Interface edits in a minibinder against a MobA-like NTP transferase

The target was a MobA-like NTP transferase domain-containing protein from Rhodobacterales, and the sequence used may be one domain of it.

Target sequence: MVTILIPAAGASSRMAPRDKLLETIGGVALLRRQVLRALATGYEVLVTLPPDRPDRAVALLGLDCKQHILPDAADGMSASLRHGAKAAPASHALLVLLPDMPEIETEDIARLIAAHDETPDQVIRASDADGTPGHPVVLPARLREKVTRLTGDRGARPLLEQDPARLVALPGRRALIDLDTPADWNNWRAENPDQA

The starting binder was a helical miniprotein of 90 residues: MDLREEVQAETEFHAQKVIDAKAAGDQAALEYHFSNFIVLGYVVVEKYPDDKDLLRMLLDAVYELLAIVEDPENRGELEKMRAMTKAKLS

Modelled complex:
């Protein structure tokens, strides 16, 4: 079994004063859009949020996902990973789905879950066709205790360095594309005019 | 239903579901609804800091949950929410 963890506690500092997770695609906030795609898999979804960004929680009103405020959001990705590992059922693997990656679709998430089901003890990691590793990542249940002890600004990297991942190639560059700056958004919208 | 009304309705809904889950002994449901209640409390406090009626609704819900929630970490969250809410009401 898998819990989908969507870490949405980051500061969005390169888009300040705008919040990148609230920028819209087709009239829907990026965060809401990606949470809906995760929910469409039928798996449990957990979203981590910072205490000082209430509009992120507003973007998720009415959605059937668990939401968790992180008082230590300033610790970075490790805070989301620790709290997700504590909040998810202990027997579940954690699929880490970054909400700023607009090209990840429900089918891509389902493909990573299917790969996890084939090899439940392996780390699963999305890649492009050339084997460049990206996101999402599935952390198997055996790593859950180690995830609860992560600290610092390296996210899951200490675990990934010790555990070779099975790569799952996704189409195009979707495993690598995130929207972090106004330039990223402008470029992406120019390349995807039918999704504006 | 406007956004303010939706926030109120969702906050009250999750508070009631915590009460229901406690009475049913359903710990998973309690944790689910408690966590979502706390998130909505932050929305009330941070987005509606001048809305005295909404803040009073939240404060009343926090007191009601403090009467039934036993877990020390969850009680700590409620005490923090109480303090934040009272600060906006003063």
């Amino acid at each position: 079994m898998v819990t989908i963890l969507i870490p949405a506690a980051g500061a969005s500092s390169r888009m300040a004063p705008r919040d990148k997770l609230l920028e819209t695609i087709g009239g829907v906030a990026l965060l809401r859009r990606q949470v809906l795609r995760a929910l469409a898999t039928g798996y449990e979804v957990l979203v981590t949020l910072p205490p000082d960004r209430p509009d992120r929680a507003v973007a998720l009103l009415g959605l059937d996902c668990k939401q968790h405020i992180l008082p230590d959001a300033a610790d970075g990705m490790s805070a989301s990973l620790r709290h997700g590992a504590k909040a998810a059922p202990a027997s579940h693997a954690l699929l880490v789905l970054l909400p700023d990656m607009p090209e990840i679709e429900t089918e891509d998430i389902a493909r990573l879950i299917a790969a996890h089901d084939e090899t439940p003890d392996q780390v699963i990691r999305a890649s492009d066709a050339d084997g460049t590793p990206g996101h999402p990542v599935v952390l198997p249940a055996r790593l859950r205790e180690k995830v609860t002890r992560l600290t610092g600004d390296r996210g899951a990297r200490p675990l990934l360095e010790q555990d070779p991942a099975r790569l799952v190639a996704l189409p195009g560059r979707r495993a690598l594309i995130d929207l972090d700056t106004p330039a990223d958004w402008n470029n992406w919208r120019a390349e995807n005019p039918d999704q504006a | 239903m406007d956004l303010r009304e939706e926030v109120q309705a969702e906050t009250e809904f999750h508070a009631q579901k915590v009460i229901d889950a406690k009475a049913a002994g359903d710990q998973a449901a309690l944790e689910y609804h408690f966590s979502n209640f706390i998130v909505l409390g932050y929305v009330v406090v941070e987005k509606y800091p001048d809305d005295k009626d909404l803040l009073r609704m939240l404060l009343d819900a926090v007191y009601e949950l403090l009467a039934i929630v036993e877990d020390p970490e969850n009680r700590g969250e409620l005490e923090k929410m109480r303090a934040m809410t009272k600060a906006k009401l003063s």

The site on the target comprised a helix (P54, D55, A57, V58), strand residues (L49 and K66 to I69) and loops (P51, D52 and L61 to C65). The binder's first helix met target V58 and L61, while its second ran past the strand to target P54 and D55. Each effect was judged from a predicted interface, so structures and outcomes alike were computed, never measured. Every variant was made from, and compared with, the best design so far, called the reference.

Variant 1, S35N/Y42W, was expected to reduce affinity. Binder S35 had rested against target K66 and hydrogen-bonded to the Q67 backbone, whereas asparagine only grazed Q67 and H68. Tryptophan kept the tyrosine's contacts with target P51 and I69, reached R53 and P54, and bonded to the P51 backbone. However, binder V39 lost target H68, and binder V43 lost target P54. The larger ring's gains apparently did not cover these losses, and the start remained the reference.

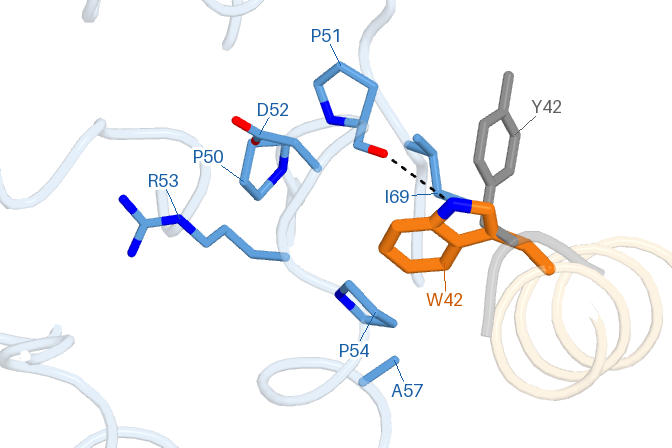
Y42W is shown near target P51, R53, P54 and I69, with the old side chain gray, the new one orange and target residues blue. The close-ups each come from a single predicted structure, whose polar contacts are dashed; the text follows the consensus of the predictions, so the two can differ.

Variant 2 carried N36S alone and was predicted to destabilize the complex. Binder N36 had hydrogen-bonded to the backbone of target C65 and Q67, but serine made no lasting contact, probably because it was too short to span the gap. Binder Y32, V39 and K47 also lost some packing, suggesting that the amide helped seat the whole helix. The edit was dropped.

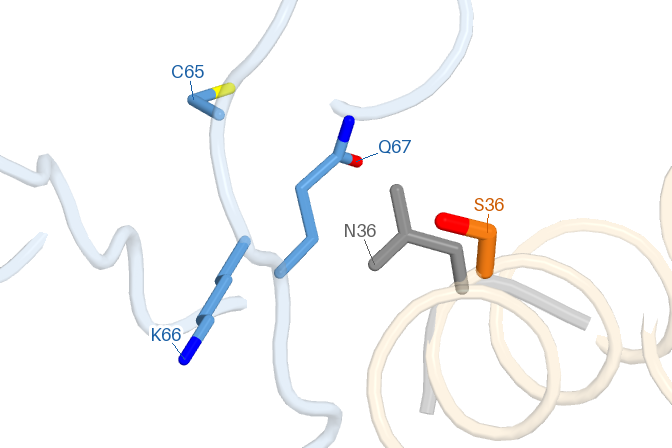
N36S is shown beside target C65, K66 and Q67.

For variant 3, E6D/S35A/N36D/E46L, a large reduction in affinity was expected. Binder D6 scarcely reached target L61, and A35 and D36 lost the hydrogen bonds to the target backbone, while L46 still lay against target P54. Neither new side chain at 35 or 36 could donate a hydrogen bond, a plausible cause, although no edit was isolated. None was kept.

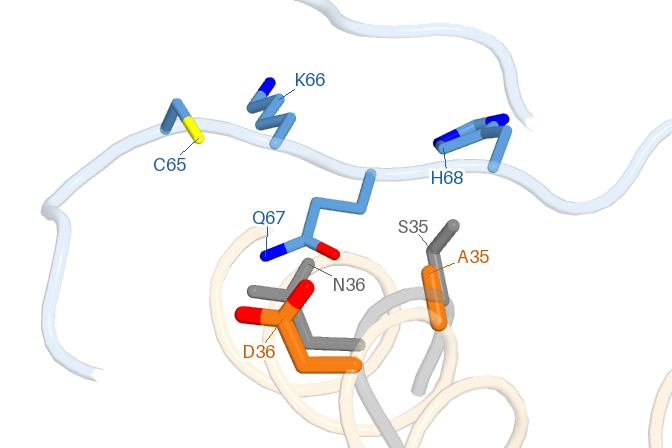
S35A and N36D are shown along target C65 to H68.

Variant 4, N36Q/V39N/Y42F/K47I, was predicted to destabilize the complex severely and was discarded. It could not be placed reliably on the target, so its new contacts were unknown. The edits lengthened the backbone-binding amide at 36, made the valine facing target Q67 to I69 polar, removed the hydroxyl at 42 and took away the lysine that had formed a salt bridge with target D55. Any of these could have contributed.

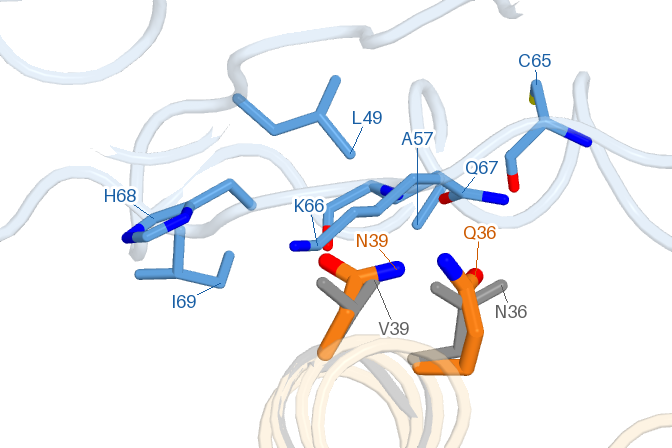
V39N and N36Q are shown near target L49 and C65 to I69, with the variant laid onto the reference pose.

The single edit of variant 5, E10I, was expected to reduce affinity sharply. Binder E10, in the first helix, had packed against target L61. Isoleucine might seem a natural partner for leucine, yet no dependable binding arrangement emerged. Glutamate's reach or charge may have mattered, but the contacts did not explain so large an effect. E10 was retained.

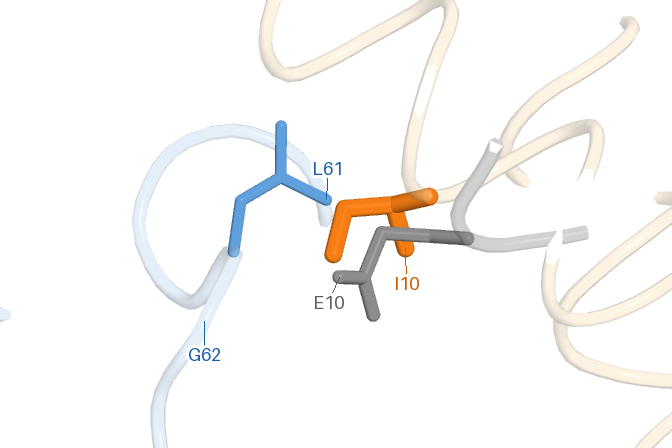
E10I is shown beside target L61 and G62.

Variant 6, S35G/E46K, was predicted to stabilize the complex. Glycine gave up the serine's bond to target Q67 and its contact with K66, while lysine met target P54 as glutamate had. Binder N36 gained packing against target Q67, and binder V39 reached target L49. Glycine may have let the helix settle closer, or lysine may have suited the neighborhood of acidic target D52 and D55. Both edits passed into the new reference.

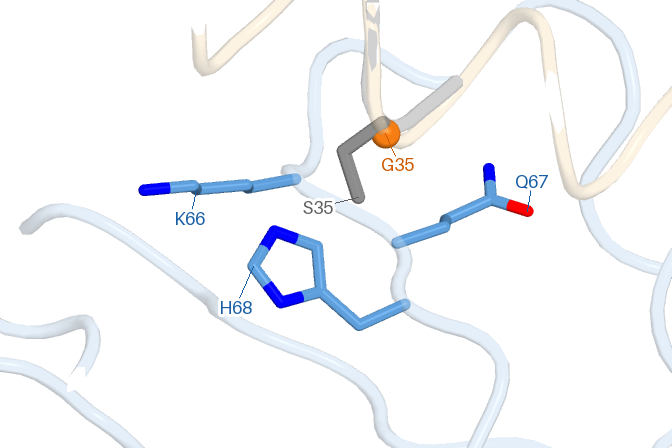
S35G is shown with target K66, Q67 and H68.

With E10K/K80I, variant 7 was expected to reduce affinity greatly. The binder adopted a different pose, in which K10 formed salt bridges with target E105 and E107 in place of the old contact with L61. Position 80, in the binder's fourth helix, lost a marginal contact with target P71. New salt bridges were thus a poor guide when the pose itself had changed, and the reference stood.

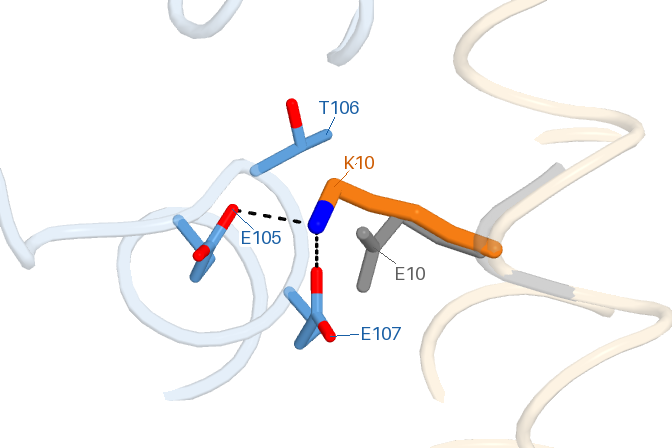
E10K is shown near target E105, T106 and E107, with the old binder laid onto the new pose.

Variant 8 combined N36D/Y42I and was predicted to destabilize the complex strongly. No trustworthy pose was found. Aspartate lacked the amide donor available for the backbone of target C65 and Q67, and isoleucine lacked the broad ring that had covered target P51 and I69. Either loss could have been responsible, and neither edit was carried forward.

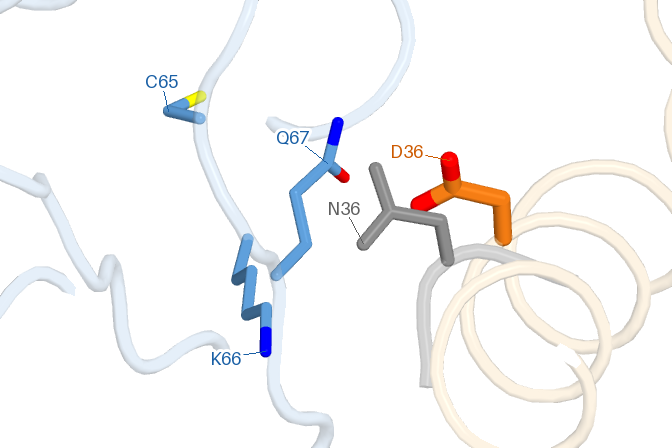
N36D is shown next to target C65, K66 and Q67.

In variant 9, K46Y was expected to enhance affinity. Lysine had contacted only target P54, whereas tyrosine spread across P51, D52 and P54. Aromatic rings often stack well against proline, which probably suited this patch. Binder N36 also shifted a hydrogen bond from the backbone of target Q67 to its side chain. This variant became the reference, carrying G35 and Y46.

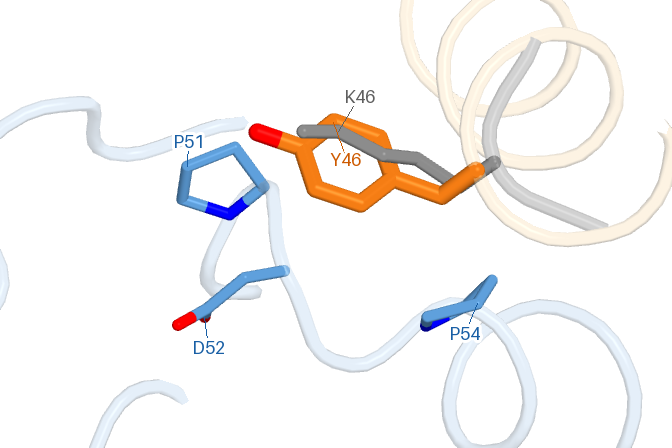
K46Y is shown with target P51, D52 and P54.

Variant 10, L3F/Y32E/Y42I/V43T, was predicted to destabilize the complex greatly, and it yielded no reliable pose. The edits removed the rings that had lain against target C65 and K66 and against P51 and I69, enlarged the residue facing target V58, and put a hydroxyl by target P54. Lost nonpolar packing was a reasonable explanation, but it could not be assigned to one position. The reference was unchanged.

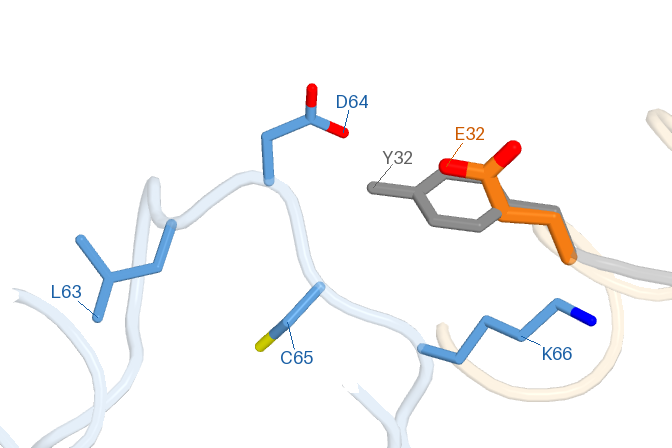
Y32E is shown near target L63 to K66, with the variant laid onto the reference pose.

A steep reduction in affinity was expected for variant 11, Y46E/K80Y. Glutamate kept target P54 but lost P51 and D52, and binder Y80 found no steady partner. Binder N36 returned to the backbone of target Q67. The result fitted the value of a ring at 46, perhaps compounded by repulsion from nearby target aspartates, though K80Y may have shared the blame. Both edits were left behind.

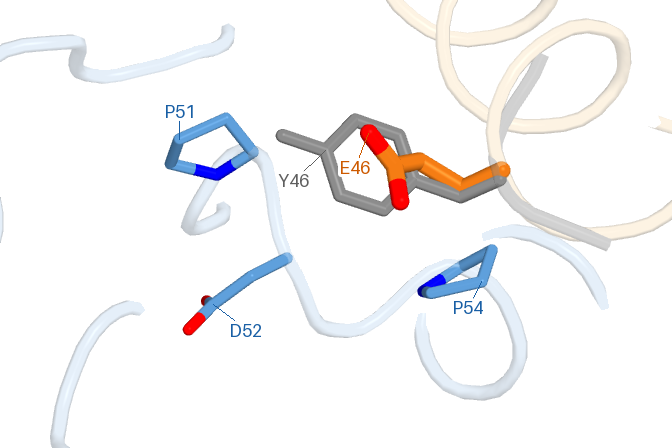
Y46E is shown beside target P51, D52 and P54.

Variant 12 introduced E6F/G35Y, which was predicted to destabilize the complex substantially. Binder F6 still met target L61, Y35 pressed against target H68, and binder V43 gained target V58. In exchange, binder E10 lost target L61, and binder Y32 lost its packing against target C65 and K66. The bulky rings may have displaced their neighbors from the surface, and they were not kept.

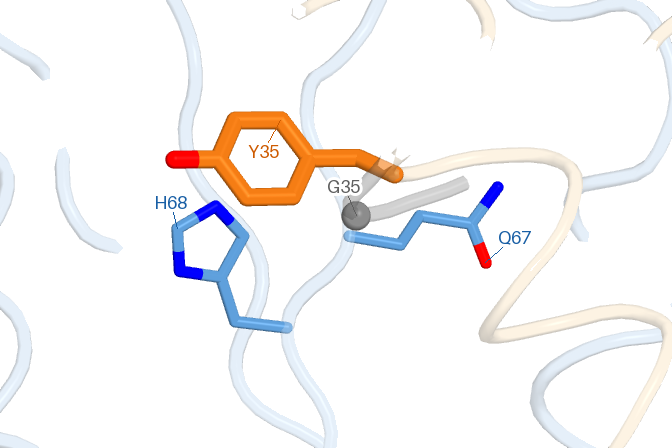
G35Y is shown with target Q67 and H68.

Variant 13, G35A/V43I, was expected to reduce affinity by a wide margin. Alanine picked up target K66, isoleucine met target A57 and V58 where valine had met P54, and binder N36 switched back to the backbone of target Q67. Even a little extra bulk may have disturbed a close fit, but these modest changes did not clearly account for the size of the loss. Variant 9 remained the reference.

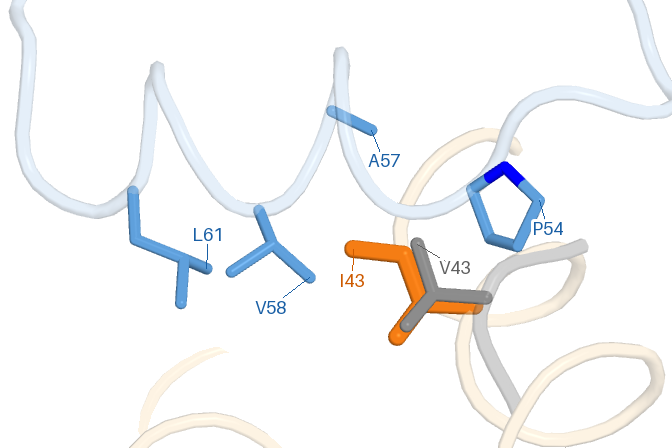
V43I is shown among target P54, A57, V58 and L61.

Variant 14, F34H/G35S/V39T/E64K, was predicted to stabilize the complex. The restored serine lay against target K66 and hydrogen-bonded to H68 and the Q67 backbone. Threonine, shaped like valine but bearing a hydroxyl, gave up target L49 and H68, kept Q67 and I69, and added a bond to the Q67 backbone, to which binder N36 also returned. Binder positions 34 and 64 had no stable target contact before or after. The polar network along the strand was the likeliest explanation, although no edit was tested alone. All four entered the new reference.

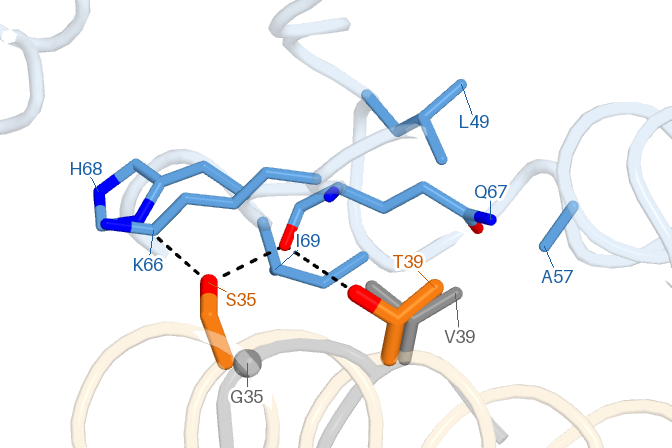
V39T and G35S are shown with target L49, A57 and K66 to I69.

Variant 15, Y32F/E77D, was expected to leave affinity about the same. In the reference, binder Y32 hydrogen-bonded to the backbone of target C65. Phenylalanine lost that bond but stayed against target C65 and K66 and also met D64. Binder D77 lost a faint contact with target H68. The ring at 32 therefore seemed to matter more than its hydroxyl, and the reference was retained.

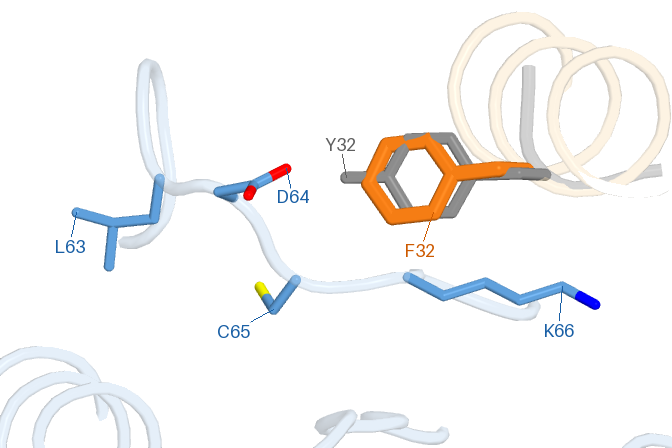
Y32F is shown beside target L63, D64, C65 and K66.

The best design overall was variant 14, which was predicted to form a far more stable complex than the start, with a confidently modelled interface. Its net edits were F34H/V39T/E46Y/E64K, since position 35 had returned to serine.

Final sequence: MDLREEVQAETEFHAQKVIDAKAAGDQAALEYHHSNFITLGYVVVYKYPDDKDLLRMLLDAVYKLLAIVEDPENRGELEKMRAMTKAKLS

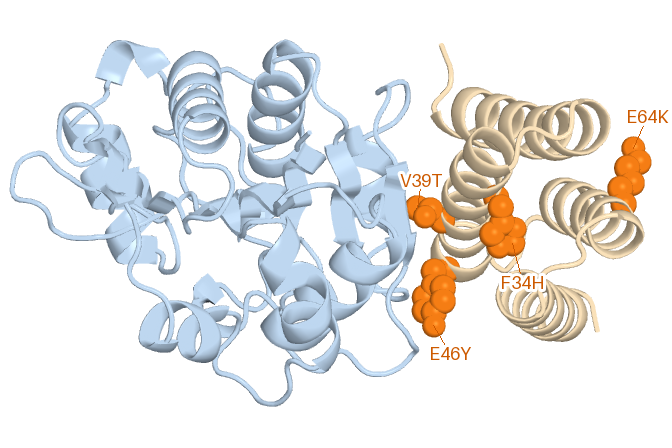
The whole final complex is shown with the target pale blue, the binder pale orange and side chains that differ from the start as orange spheres.

Against this target, the predictions favored a second helix that offered compact polar groups to the strand and aromatic rings to the prolines. Binder N36, supported by a single-edit comparison, bonded to the backbone of target C65 and Q67, with the hydroxyls of binder S35 and T39 alongside. Binder Y46, also supported by a single edit, covered target P51, D52 and P54. Around these, the favored binder kept Y42 against target P51 and I69, a small V43 against target P54, a positive K47 by target D55, and either tyrosine or phenylalanine at 32. On the first helix it kept L3, E6 and particularly E10 facing target V58 and L61.

The predictions disfavored replacing binder N36 or E10. Less certainly, because the edits came in groups, they also disfavored glutamate at 46, loss of the rings at 32 and 42, and added bulk at 35 or 43. New contacts at an edited residue were no assurance of better predicted affinity, especially when its neighbors lost theirs.